# Mutating a minibinder against a DUF4258 domain-containing protein

A phenylalanine in a loop is the only aromatic residue at this site on a DUF4258 domain-containing protein from Rhodospirillaceae, a surface otherwise formed mostly by helix and strands. The binder is an 86-residue helical miniprotein. Every structure and binding outcome described here is predicted by computation, not measured.

Target sequence: MSRRRRPRPGRHLPPHDAADLAERLDPTLHATLLADGFRLAPTVRPYLRQDGRVTVRLVWRCRAQTGDTVAITATHVVRVEGRAEP

Starting binder sequence: MLNAKSLDKNFQEFNKMLNEIKSKVESGASEKEIEKAVKKLEKKRARFLKAVKKLEKEDPKAKFIVRLGFSINRFLRLRLKQILSQ

A model of the two together, with the target as the first chain:
Amino acid sequence: MSRRRRPRPGRHLPPHDAADLAERLDPTLHATLLADGFRLAPTVRPYLRQDGRVTVRLVWRCRAQTGDTVAITATHVVRVEGRAEP
Amino acid sequence: MLNAKSLDKNFQEFNKMLNEIKSKVESGASEKEIEKAVKKLEKKRARFLKAVKKLEKEDPKAKFIVRLGFSINRFLRLRLKQILSQ
Repeated sequence: MSRRRRPRPGRHLPPHDAADLAERLDPTLHATLLADGFRLAPTVRPYLRQDGRVTVRLVWRCRAQTGDTVAITATHVVRVEGRAEP
Repeated sequence: MLNAKSLDKNFQEFNKMLNEIKSKVESGASEKEIEKAVKKLEKKRARFLKAVKKLEKEDPKAKFIVRLGFSINRFLRLRLKQILSQ
């Protein structure tokens, strides 16, 4: 075990302001959902993957008149320098 | 059946397909490759829109889900146009 290192596990990074990331990564979706009455969850913990890329999971929520909560989730994978990837 | 949960799932799948098309455009993929990916998205979008219209006709209480479905359809069209216009 000590002679063969296993891959470094992924980990969550410190909380980030979600609005800053939403405006950078998905400004069209952010504007669309805000216009529809959604509110973006205020913070997100980016996930640093074993391959060095970072996953950002943004969630917008709205409460329908029935009392049900509707969520819309967008996930982005970016490189260390913040560039978006497919 | 189109509801809050399935709407989020459909959107996540659409978002993935849009990111794949964006990646192909940015990487200089052939027009044929891009067209194939676009046709796949448009086929899924057409089925989604049909489901939204069916829900609108069959369930008068689902107004919020229906409105959000139409909003997502508009977003998908605008995002695709943005990606393809470079």

Each candidate is made from the working design, the best binder up to that point. Mutated positions always belong to the binder.

## Helix 3 and its partner, helix 1

The first candidate changes N to L at position 73, a helix 3 residue with no consistent target contact. Computed binding goes down. No reliable bound arrangement emerges, and the contacts do not explain why.

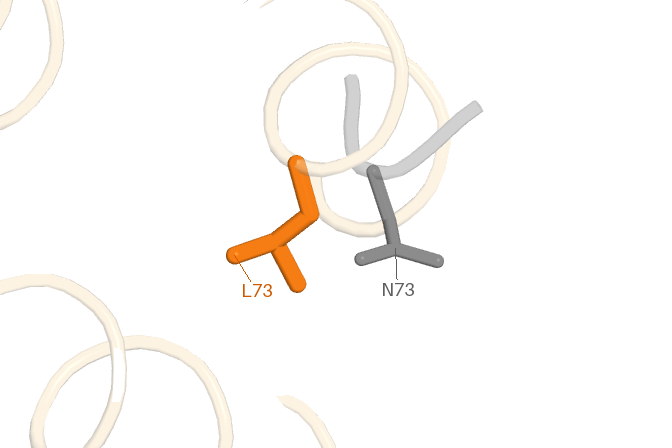
N to L at position 73, with no target residue near enough to draw; close-ups show old side chains in gray, new ones in orange and target residues in blue. These views use one predicted model apiece and draw its polar contacts as dashes; the text follows the consensus of the predictions, so the two can differ.

The next combines F to L at position 11, S to F at position 23 and R to P at position 79. In helix 1, F11 rests against target L29 and I72, and S23 grazes target P86; in helix 3, R79 forms a salt bridge with target D26. The modelled interaction gets weaker, and the binder's placement is uncertain. Proline removes a charge and may distort the helix, though the other mutations could contribute.

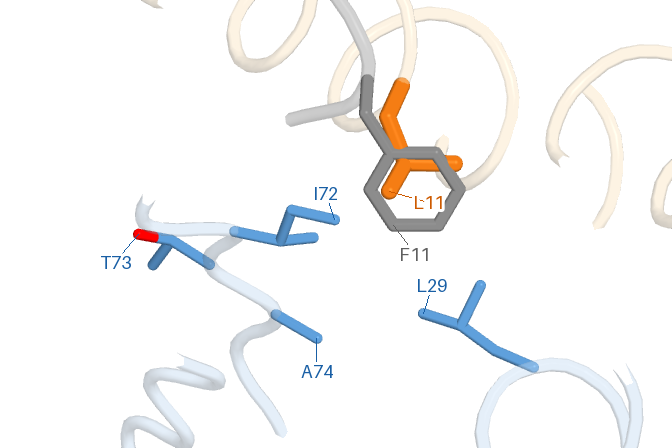
F to L at position 11, with target L29, I72, T73 and A74.

Three helix 3 mutations follow: R to F at position 67, F to V at position 75 and Q to S at position 82. F75 lies against target T28 and L29, while R67 and Q82 only brush target D36 and T28, respectively. Computed binding goes down, without a dependable model of the complex. One possible cause is that valine is too short to cover the target helix.

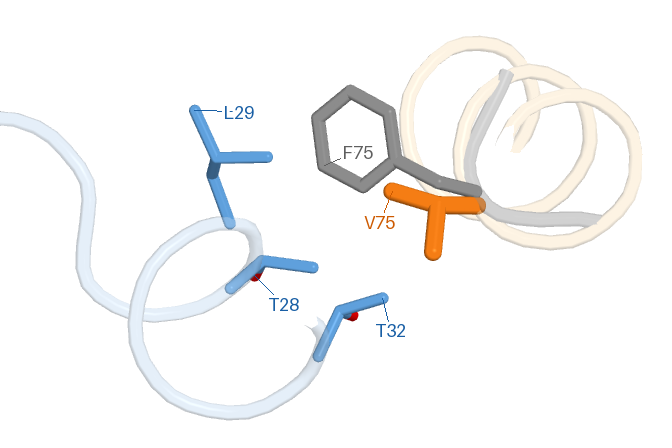
F to V at position 75, overlaid on the earlier pose, with target T28, L29 and T32.

Changing K to E at position 81 reverses the charge of a helix 3 residue that has no lasting contact with the target. Computed binding is essentially unchanged. The glutamate finds no partner either, and the starting sequence remains the working design.

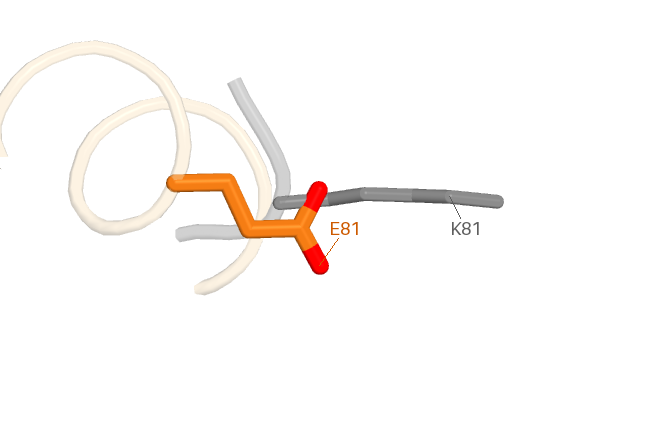
K to E at position 81, with no target residue close enough to show.

Another candidate joins F to M at position 64, N to L at position 73 and F to Y at position 75. F64, also in helix 3, sits against target F38, C62, A64 and V70, and F75 against target T28 and L29. The modelled interaction gets much stronger, and this becomes the working design.

M64 touches target C62, A64 and V70, while L73 has no steady partner. Y75 keeps the old ring's contacts and adds packing and a hydrogen bond with target D26. Elsewhere, binder F11 gains target A74 and binder L78 gains target T28. The tyrosine hydroxyl plausibly suits the polar rim of the site, and flexible methionine may settle well against the strands, but neither effect is isolated.

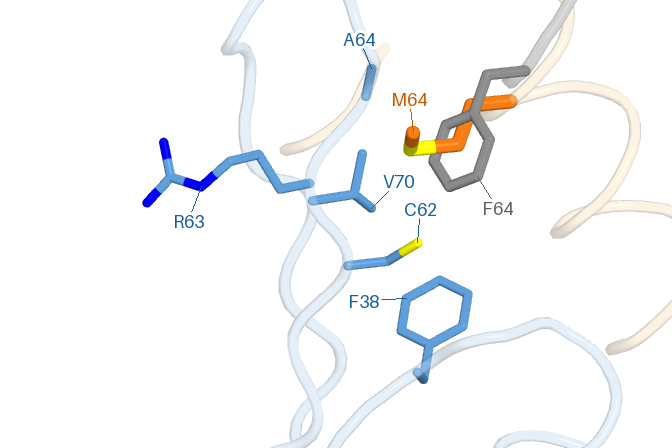
F to M at position 64, with target F38, C62, R63, A64 and V70.

## The strand edge and the periphery

F to W at position 11 is tried with N to E at position 19 and Q to L at position 82. F11 now contacts target L29, I72, T73 and A74. N19, in helix 1, hydrogen-bonds to the backbone of target T75, and Q82 to target T28. Computed binding goes down sharply, and the binder cannot be placed with confidence. Tryptophan may be too bulky, and the other mutations may sacrifice hydrogen bonds.

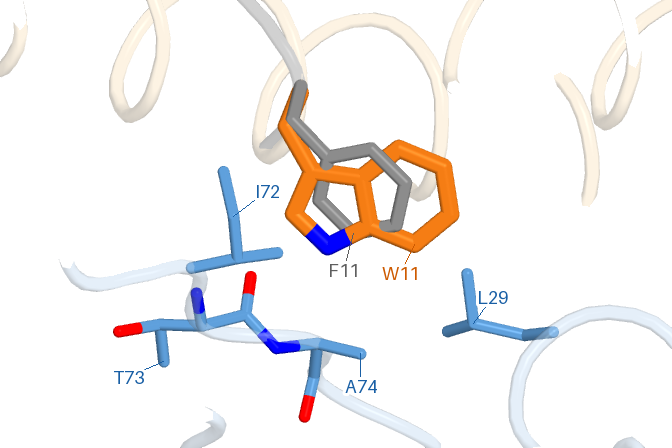
F to W at position 11, overlaid on the earlier pose, with target L29, I72, T73 and A74.

The next candidate carries N to E at position 15, D to N at position 59 and K to E at position 81. N15, in helix 1, touches target A74 and hydrogen-bonds to the backbone of target T75; neither loop residue D59 nor K81 has a regular partner. The modelled interaction gets weaker. E15 lies near the like-charged target D26, which loses its salt bridge to binder R79 and its packing with binder Y75. Binder N19 also loses its backbone bond. Repulsion may outweigh the new packing of helix 3 on target T32, F38 and V70.

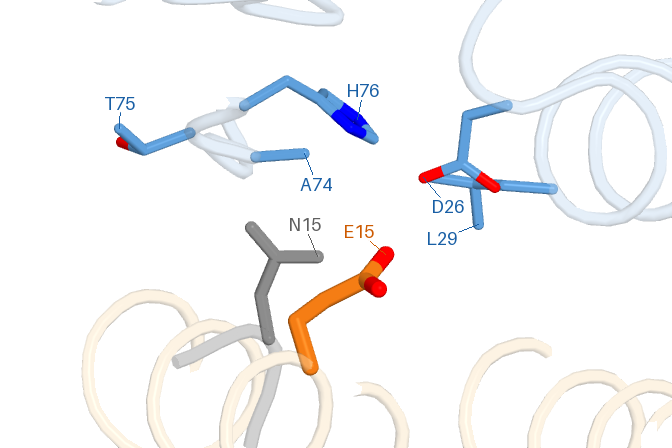
N to E at position 15, with target D26, L29, A74, T75 and H76.

K to E at position 81 is then made alone, again replacing a lysine that does not engage the target. Computed binding goes up by a wide margin, and the mutation joins the working design. E81 makes no stable contact, so the contacts explain neither the gain nor why the same mutation is neutral in the starting sequence.

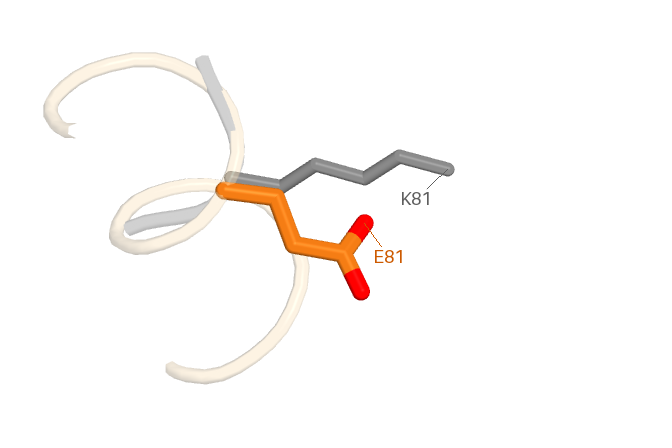
K to E at position 81, with no target residue within drawing distance.

## Between the target's helix and strands

Mutating F to I at position 11 replaces the ring that spans target L29, I72, T73 and A74. The modelled interaction gets much weaker. I11 reaches only target I72, binder Q12 leaves target T73, and binder Y75 loses its hold on target D26. The shorter, branched side chain apparently underfills the space and unsettles both helices.

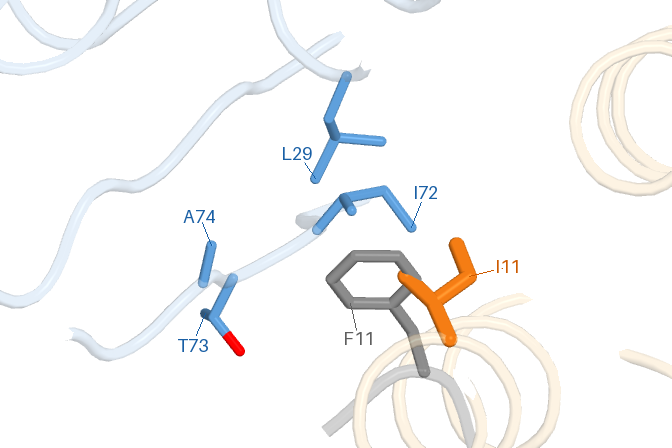
F to I at position 11, with target L29, I72, T73 and A74.

S to G at position 71 alters a helix 3 residue that hydrogen-bonds to target D36. Computed binding goes down steeply. Glycine makes no steady contact, and both the missing hydroxyl and a less stable helix are likely causes.

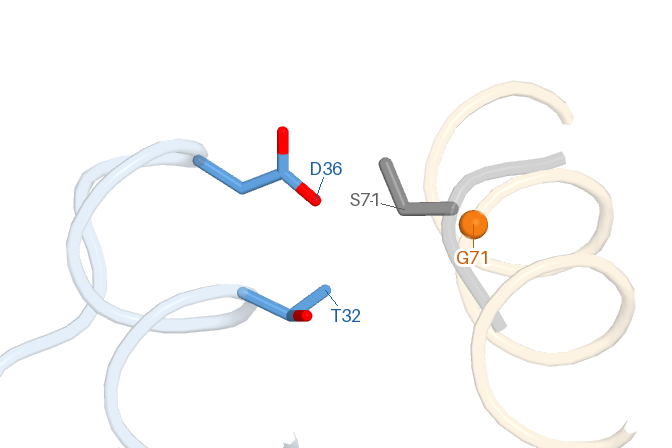
S to G at position 71, with target T32 and D36.

One candidate brings together F to S at position 11, M to Y at position 64 and S to R at position 71. F11 bridges the target's helix and strand, M64 in this working design touches target F38, C62, A64 and V70, and S71 bonds to target D36. The modelled interaction gets far weaker, with no convincing docked arrangement. Serine probably leaves a gap, while tyrosine and arginine may crowd their surroundings.

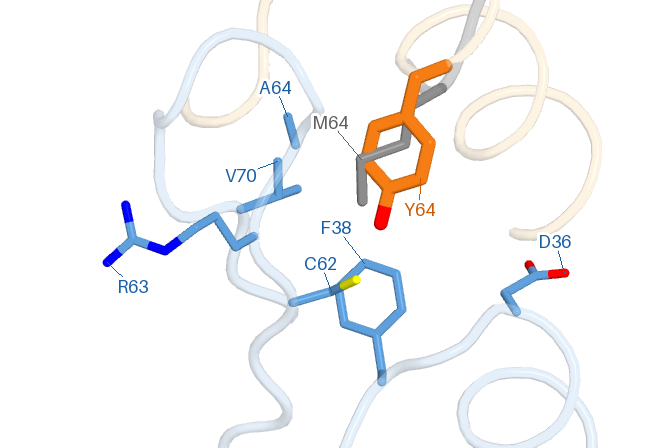
M to Y at position 64, overlaid on the earlier pose, with target D36, F38, C62, R63, A64 and V70.

## The strand face and the acidic rim

L to V at position 7 comes with D to L at position 8 and R to K at position 67. In helix 1, L7 touches target I72, while D8 lies against target A71 and I72 and hydrogen-bonds to the backbone and side chain of target T73. R67 now makes a salt bridge and a backbone hydrogen bond with target D36. Computed binding goes down greatly.

V7 loses contact, L8 touches only target I72, and K67 retains only the backbone bond. Binder F11 and Q12 lose target T73, and F11 also loses target A74. This suggests that helix 1 loosens from the strand, perhaps because leucine cannot reproduce the aspartate's hydrogen bonds.

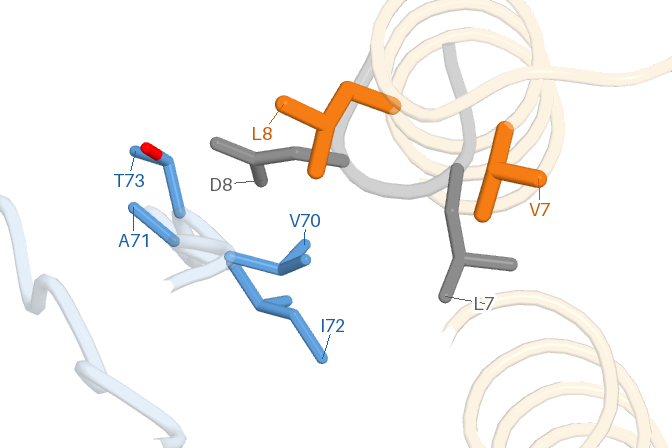
D to L at position 8 and L to V at position 7, with target V70, A71, I72 and T73.

The next set is D to E at position 8, N to G at position 15 and L to K at position 68. D8 and N15 bond to the target backbone at T73 and T75, respectively, and L68 in helix 3 nestles against target F38 and I72. The modelled interaction gets much weaker, leaving the complex poorly defined. Placing a charge against nonpolar residues is probably costly, as is disturbing the bonds to the strand.

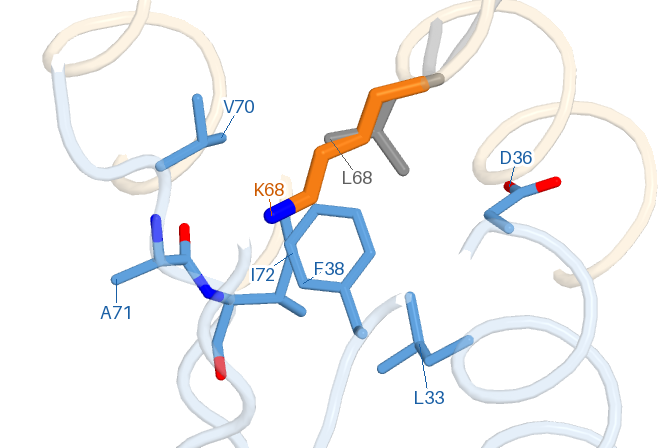
L to K at position 68, overlaid on the earlier pose, with target L33, D36, F38, V70, A71 and I72.

I to Y at position 65 enlarges a helix 3 residue that just grazes target V70. Computed binding stays about level, and the mutation is not kept. Y65 does rest on target V70, but this extra contact seems to add little.

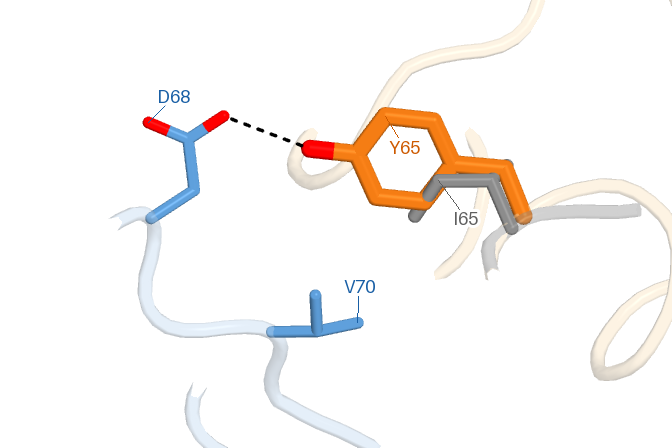
I to Y at position 65, with target D68 and V70.

## Helix 1 against the target strand

F to Y at position 11 adds a hydroxyl to the ring lying on target L29, I72, T73 and A74. Computed binding goes down sharply, and no trustworthy placement is found. This largely nonpolar spot may offer the hydroxyl neither room nor a suitable partner.

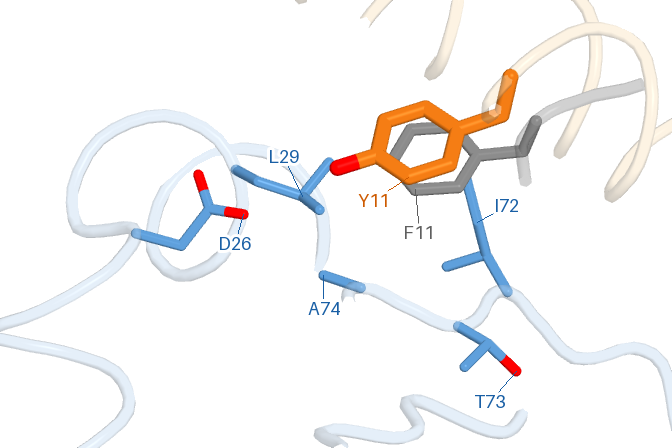
F to Y at position 11, with target D26, L29, I72, T73 and A74.

D to F at position 8 exchanges the hydrogen-bonding partner of target T73 for an aromatic ring. The modelled interaction gets far weaker, with no clear binding mode. The ring cannot make those bonds and may be too large beside the strand.

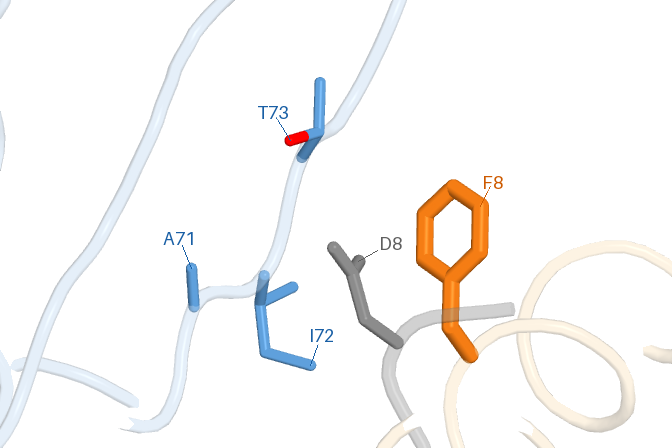
D to F at position 8, with target A71, I72 and T73.

F to M at position 11 puts a flexible chain in place of the ring between target L29 and the strand. Computed binding goes down substantially. M11 keeps target L29 and I72 but misses target T73 and A74, suggesting that shape matters as well as hydrophobicity.

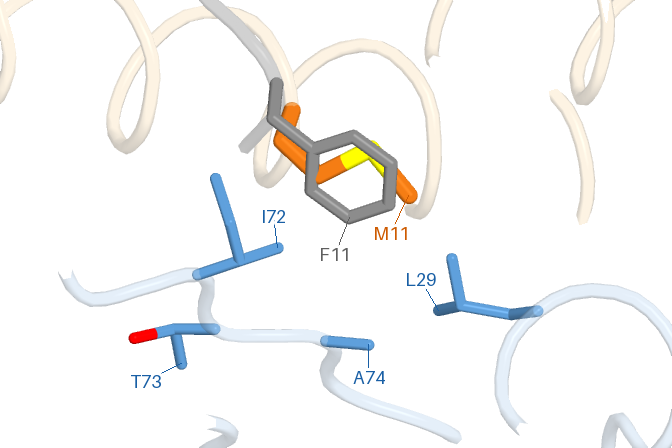
F to M at position 11, with target L29, I72, T73 and A74.

D to G at position 8 is combined with R to G at position 67 and S to E at position 71. D8 bonds to target T73, and both R67 and S71 to target D36. The modelled interaction gets much weaker, and the binder's position is unresolved. The glycines remove bonding side chains and the glutamate probably repels target D36, although their effects cannot be separated.

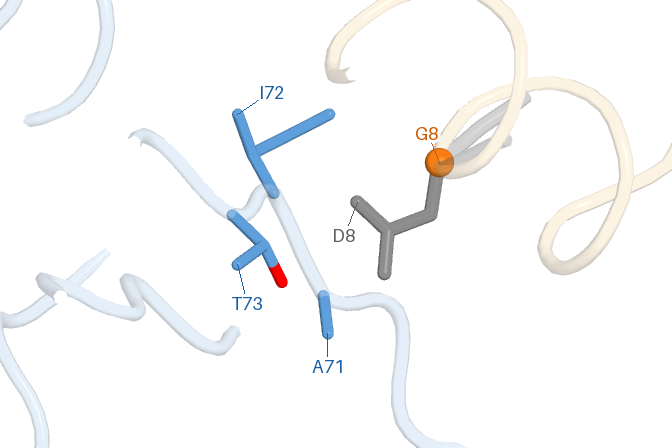
D to G at position 8, overlaid on the earlier pose, with target A71, I72 and T73.

## The whole interface

The best design carries F to M at position 64, N to L at position 73, F to Y at position 75 and K to E at position 81. Its interface is confidently predicted, and its computed binding is far stronger than that of the starting design.

Final binder sequence: MLNAKSLDKNFQEFNKMLNEIKSKVESGASEKEIEKAVKKLEKKRARFLKAVKKLEKEDPKAKMIVRLGFSILRYLRLRLEQILSQ

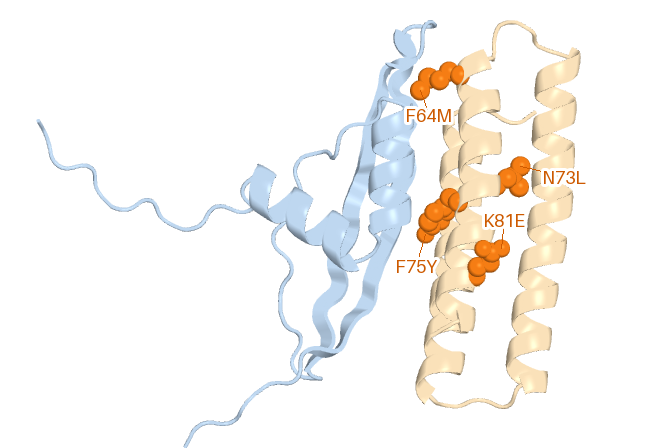
The final complex, with the target in pale blue, the binder in pale orange and side chains that differ from the start as orange spheres.

On binder helix 1, the predictions favor phenylalanine at position 11, spanning target L29 and the strand; isoleucine, methionine and tyrosine each fall far short. They also favor short polar side chains along the strand, with D8 bonding to target T73, and N15 and N19 to the backbone of target T75.

On helix 3, the favored pattern places nonpolar M64 and L68 around target F38, R67 and S71 at target D36, and Y75 and R79 at target D26. The support for M64, L73 and Y75 applies to them as a group, and E81 helps in one background without any steady contact.

The predictions argue against reshaping position 11, nonpolar residues at position 8 and glycine at position 71. Less directly, combined mutations warn against acidic side chains near target D26 or D36, a charge at position 68 and proline within helix 3.